Student: Which surface does this minibinder cover on its target, a DNA-binding helix-turn-helix protein from Eubacteriales?

The target: MFNFTRREPLMTIGERIRRVRMQRGLTQKELGIALGFPERSADVRIAQYESGTRKPKDDLIRQIAEVLQVNPHAISSVDYGTYIGLMYTLFDLEDTYGMHVDEIDGELCIRLDRHRKDYPELFDMMQHWYEAWKQDQKDSASLDDYSNWKLNYPHYINWKKDK

The starting binder: NDEGLTDEDLAEARKMILLIAQEARRYAKISPAALRDYAQRELKATKNARVQQFVEHLLRRAEERMREERRRQ

Predicted complex (target, then binder):
Amino acid sequence: MFNFTRREPLMTIGERIRRVRMQRGLTQKELGIALGFPERSADVRIAQYESGTRKPKDDLIRQIAEVLQVNPHAISSVDYGTYIGLMYTLFDLEDTYGMHVDEIDGELCIRLDRHRKDYPELFDMMQHWYEAWKQDQKDSASLDDYSNWKLNYPHYINWKKDK
Amino acid sequence: NDEGLTDEDLAEARKMILLIAQEARRYAKISPAALRDYAQRELKATKNARVQQFVEHLLRRAEERMREERRRQ
Repeated sequence: MFNFTRREPLMTIGERIRRVRMQRGLTQKELGIALGFPERSADVRIAQYESGTRKPKDDLIRQIAEVLQVNPHAISSVDYGTYIGLMYTLFDLEDTYGMHVDEIDGELCIRLDRHRKDYPELFDMMQHWYEAWKQDQKDSASLDDYSNWKLNYPHYINWKKDK
Repeated sequence: NDEGLTDEDLAEARKMILLIAQEARRYAKISPAALRDYAQRELKATKNARVQQFVEHLLRRAEERMREERRRQ
């Protein structure tokens, strides 16, 4: 049985900081000094943020992003409440699940990556969604059926009327 | 010393520090002495205390590496 509540390995804020810091070629000590931490403890303090032992507040996230020359969305929590945040959410879905942009018949779309190990599960979940959406497009569809399907997902996946 | 630095000065320092670190990396690959010389030039060129603090760190690293190389010879 597929466990729909299983947590997939999304990068934490700390892991995002480490990745970007390493891409920029800074040591933990150098980043901490740049943020104004005392030199003798700068590396320990950065290590605590990267491991998740200490969570950076929004102002520190902004300062870290400024040192590392990235948009703060590249290291902050996922937030699709803005269009920029939406784009970074889509980038995360690509990195984590292989959901990537493509073009089919002149239309831009998001595709699953059939070469990933999790493709069969993702395809099955997406196929159930498509069937629910497709049913909602019919002239006879109830206005509430699709909304309830989404609000109770994945309940209707595991529930069969003929049992 | 951050006394007298505005928020704008701190933001500018943070933006400059990455560029300095990346350039310092290129000199460090040549030799610790090249890194030292680069850090000395940057220390003279900046008035921002936060940037000076970072460059002083680079200078100390270069000098430590130079001492390590002498022990190997």

Tutor: Binder helices 1 and 3 cover two target stretches, roughly Arg24 to Glu39 and Gln63 to Gln69, which mix hydrophobic patches, glutamates and exposed backbone. All structures and binding effects here are computed, not measured. The starting binder is the current lead.

Student: What does R50P+L58M do in helix 3?

Tutor: Binder Arg50 hydrogen-bonds to the target's Ala34 backbone and rests against Gly36, while binder Leu58 grazes target Glu30. The predicted effect is strongly negative, with no reliable binding pose. Proline may distort the helix, but this mutant cannot separate the changes.

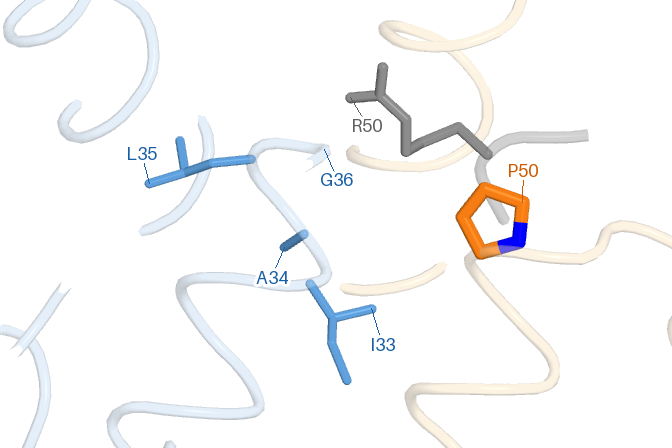
R50P is shown near target Ala34 and Gly36, with the old side chain gray, the new one orange and target residues blue. Dashes in these pictures mark polar contacts in a single prediction; a bond that most other predictions lack is treated as absent in the text.

Student: And L19D, in helix 1?

Tutor: Leu19 makes no lasting target contact, yet this mutant is expected to be a much weaker binder. Its placement is uncertain, and the contacts offer no explanation.

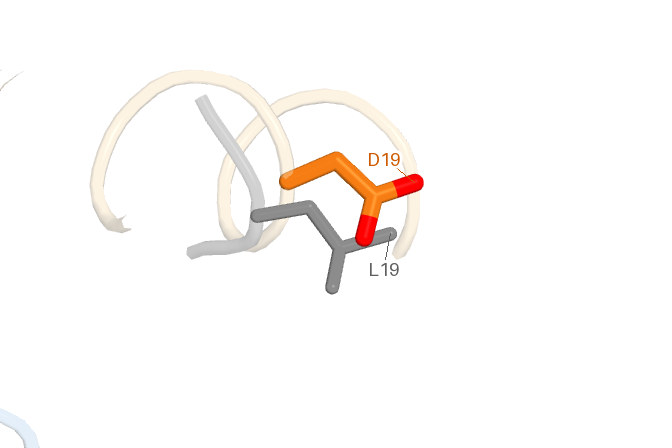
L19D is overlaid on the earlier pose, with no target residue close enough to draw.

Student: What about F54P?

Tutor: Phe54, in helix 3, lies against target Glu30 and Ile33. The modelled interface deteriorates sharply, leaving no dependable pose. Proline probably both removes aromatic packing and disrupts the helix.

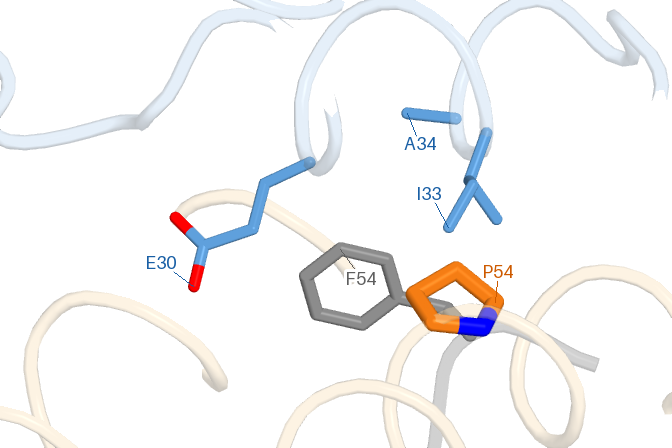
F54P is shown with target Glu30, Ile33 and Ala34.

Student: How does R25T fare?

Tutor: Arg25, in helix 1, hydrogen-bonds to the backbone of target Gly25. The change is predicted to destabilize the complex greatly. No clear pose emerges, perhaps because threonine cannot reach that backbone.

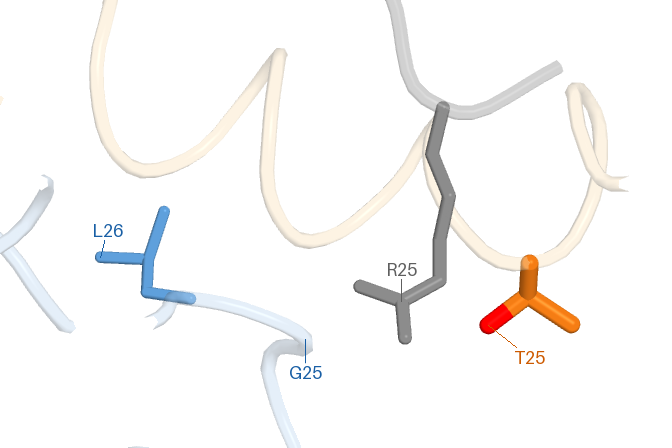
R25T is overlaid on the earlier pose near target Gly25 and Leu26.

Student: And R50P alone?

Tutor: This again replaces the arginine touching target Ala34 and Gly36, and is expected to reduce affinity severely. The pose is unresolved, so proline suffices without L58M, plausibly through lost hydrogen bonding and backbone strain.

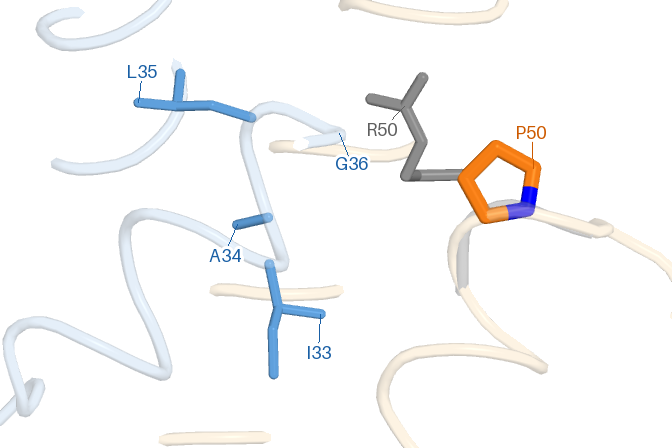
R50P is overlaid on the earlier pose near target Ala34 and Gly36.

Student: What happens with R14M+I17N in helix 1?

Tutor: Arg14 forms a salt bridge with target Glu66 and packs against Gln63, Glu66 and Val67, though near the target's like-charged Arg62. Binder Ile17 touches target Ala34. The predicted effect is negative, and the docking uncertain. Lost charge pairing or lost hydrophobic packing could be responsible.

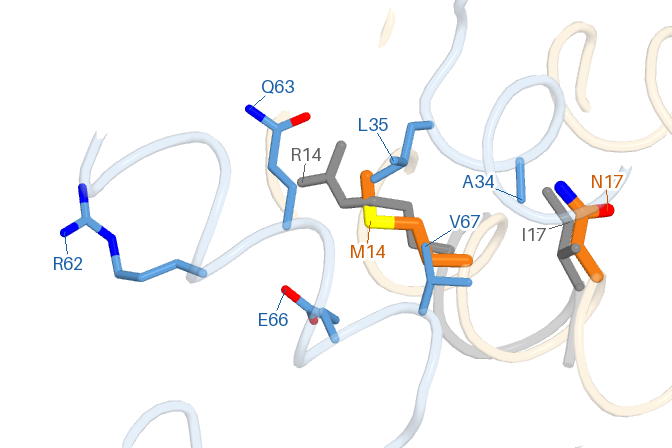
R14M+I17N is shown with target Ala34, Gln63, Glu66 and Val67.

Student: And R14P?

Tutor: Replacing that same partner of target Glu66 is predicted to destabilize the complex. No convincing pose remains; proline cannot form the salt bridge and may bend helix 1.

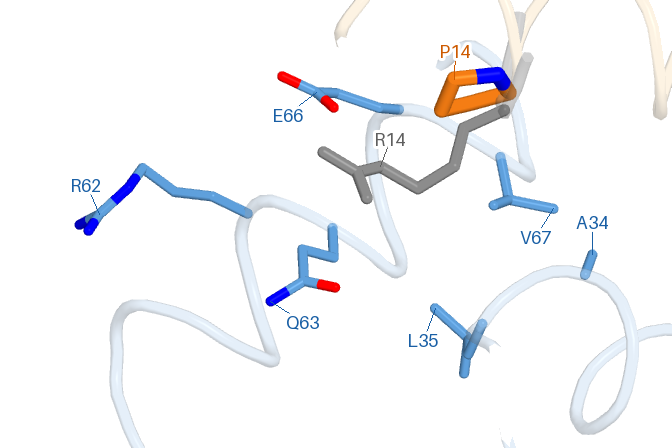
R14P is shown with target Gln63, Glu66 and Val67.

Student: What does R25L do?

Tutor: It replaces the arginine bonded to target Gly25, and the modelled interface deteriorates greatly, with no settled pose. Like threonine, leucine lacks a long arm that donates hydrogen bonds, which this site seems to need.

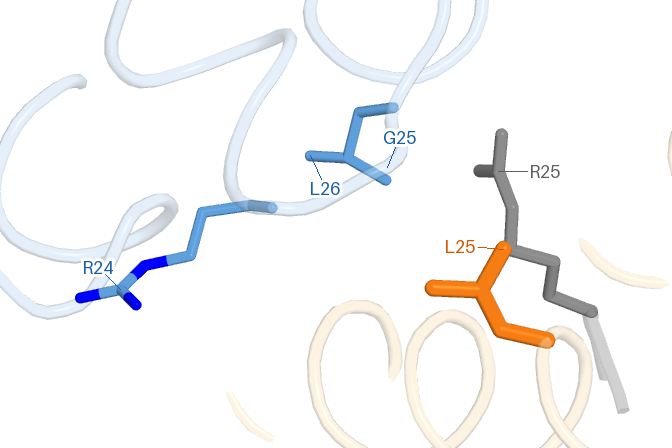
R25L is shown with target Arg24, Gly25 and Leu26.

Student: How about A11N?

Tutor: Ala11, in helix 1, only brushes target Glu66. This mutant is expected to be a weaker binder. Its pose is unclear; asparagine may fit this spot or the helix poorly.

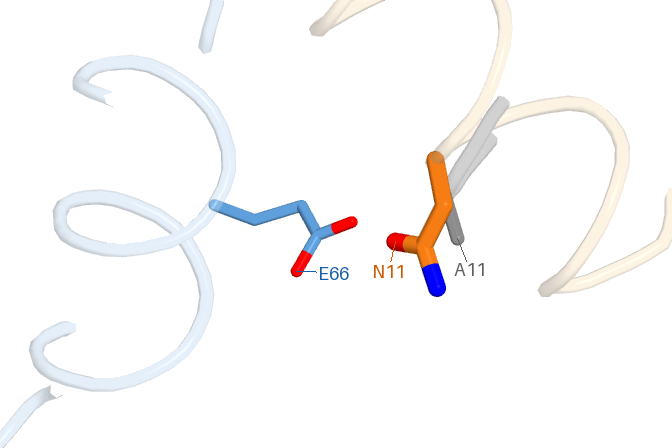
A11N is shown beside target Glu66.

Student: And R14K?

Tutor: Arg14 pairs with target Glu66 and lies along Gln63 and Val67. The predicted effect is strongly negative, without a trustworthy pose. Lysine is also positive, so charge alone seems insufficient; arginine's flat end group may matter.

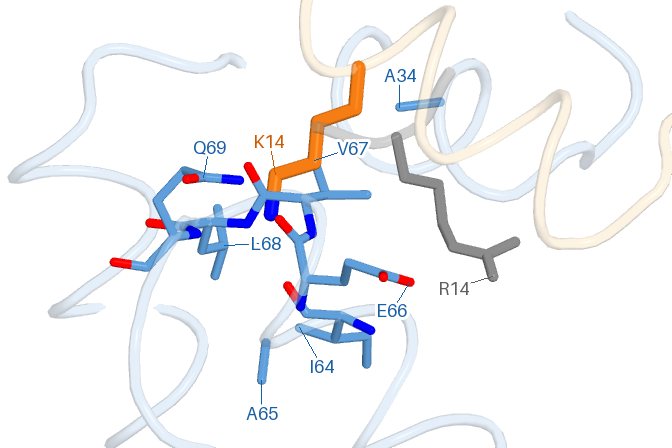
R14K is overlaid on the earlier pose near target Glu66 and Val67.

Student: What about D7E?

Tutor: Asp7, in helix 1, has no consistent target contact. The change is expected to enhance affinity, and this mutant becomes the current lead. Glu7 has no consistent contact either, so contacts don't explain the gain, though glutamate generally suits helices better.

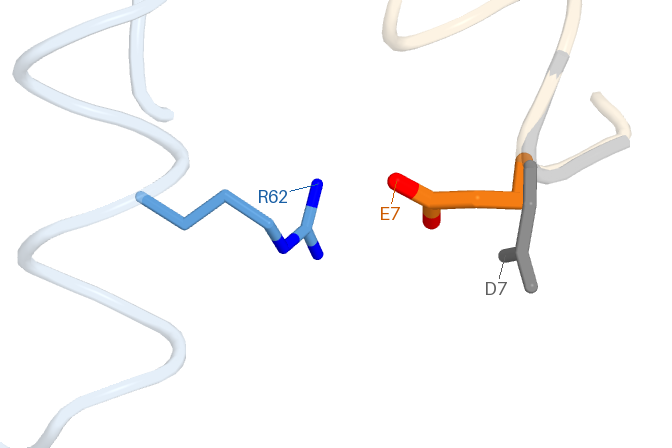
D7E is shown with target Arg62.

Student: How does R14H fare on that background?

Tutor: Arg14 still bridges to target Glu66 and touches Gln63 and Val67. The predicted effect is about neutral, so arginine stays. His14 keeps the packing and hydrogen-bonds to Glu66, while binder Arg50 gains a bond to the target's Leu35 backbone. A flat hydrogen-bond donor may suffice, although the earlier replacements lack Glu7.

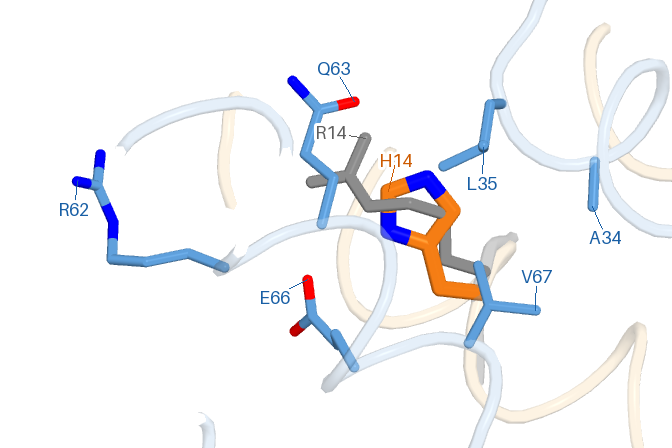
R14H is shown with target Gln63, Glu66 and Val67.

Student: And A11S?

Tutor: Ala11 still just grazes target Glu66. The modelled interface improves, and the current lead takes on the change. Ser11 hydrogen-bonds to Glu66, its small hydroxyl perhaps fitting where asparagine does not. That apparently outweighs losing the packing of binder Arg14 and Lys15 against Glu66, and Arg50's bond to target Ala34.

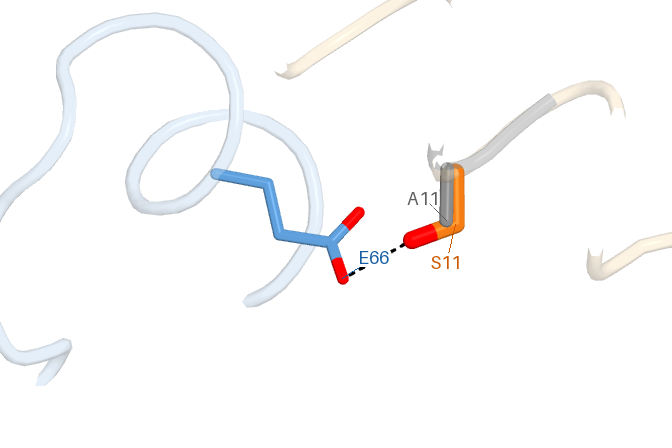
A11S is shown beside target Glu66.

Student: What does R61E do?

Tutor: Arg61, in helix 3, forms a salt bridge with target Glu30. Predicted affinity is essentially unchanged, and the current lead stands. Glu61 has no stable target contact, suggesting the bridge contributes little.

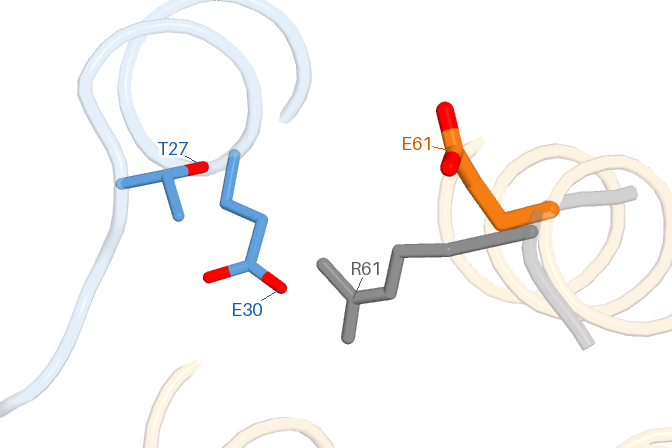
R61E is shown with target Thr27 and Glu30.

Student: What about L19D+V51I?

Tutor: Leu19 now lightly touches target Gln69, while Val51, in helix 3, has no regular target partner. The pair is predicted to stabilize the complex, and both enter the current lead. Asp19 hydrogen-bonds to Gln69, and Ile51 stays off the interface. Binder Lys15 regains its packing against target Glu66, and Arg50 its bond to target Ala34. Since L19D alone fares badly in the starting binder, its effect probably depends on V51I or the earlier changes; neither new residue can take sole credit.

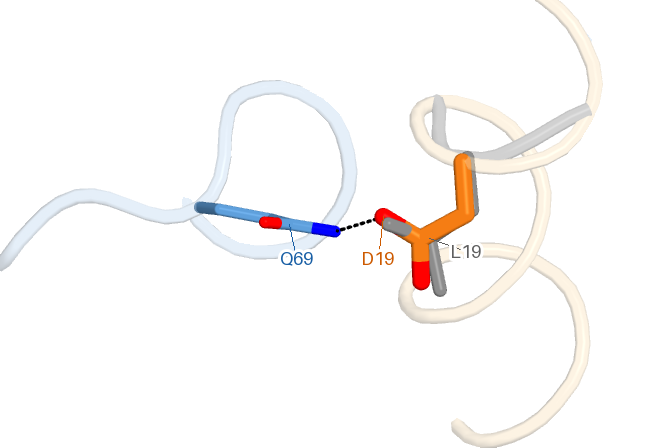
L19D is shown beside target Gln69.

Student: And L59I?

Tutor: Leu59, in helix 3, makes no sustained target contact. The modelled interface is about as good as before, so leucine stays. Ile59 finds no partner either, which may explain why the swap matters little.

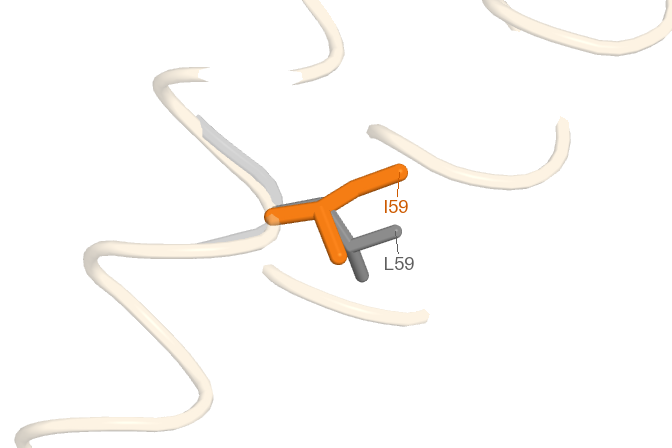
L59I is shown with no target residue close enough to draw.

Student: Which design is best overall?

Tutor: The mutant with D7E+A11S+L19D+V51I has a confidently modelled interface and is expected to be a much stronger binder than the start.

Its sequence: NDEGLTEEDLSEARKMILDIAQEARRYAKISPAALRDYAQRELKATKNARIQQFVEHLLRRAEERMREERRRQ

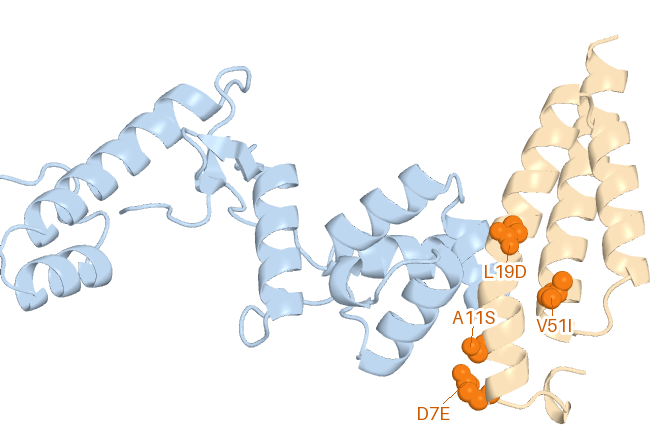
The final complex has the target in pale blue and the binder in pale orange, with side chains that differ from the start as orange spheres.

Student: So what does this target want from a binder?

Tutor: The predictions favor hydrophobic packing ringed by hydrogen bonds. On helix 1, that means a small hydroxyl at 11 and arginine or histidine at 14 for target Glu66, plus arginine at 25 to reach the target backbone at Arg24 and Gly25. Binder Ile17 covers target Ala34, and binder Leu18 meets target Leu26 and Leu68, though no mutant isolates either.

On helix 3, they favor Arg50 for the target's Ala34 backbone and aromatic Phe54 against target Glu30 and Ile33, although proline is the only alternative compared. Binder His57 and Arg60 engage target Glu39, while Arg61's salt bridge appears dispensable.

They also favor Glu7, and Asp19 alongside Ile51 on the later background. They argue against proline in the contacting helices, threonine or leucine at 25, asparagine at 11, and assuming that lysine can stand in for Arg14.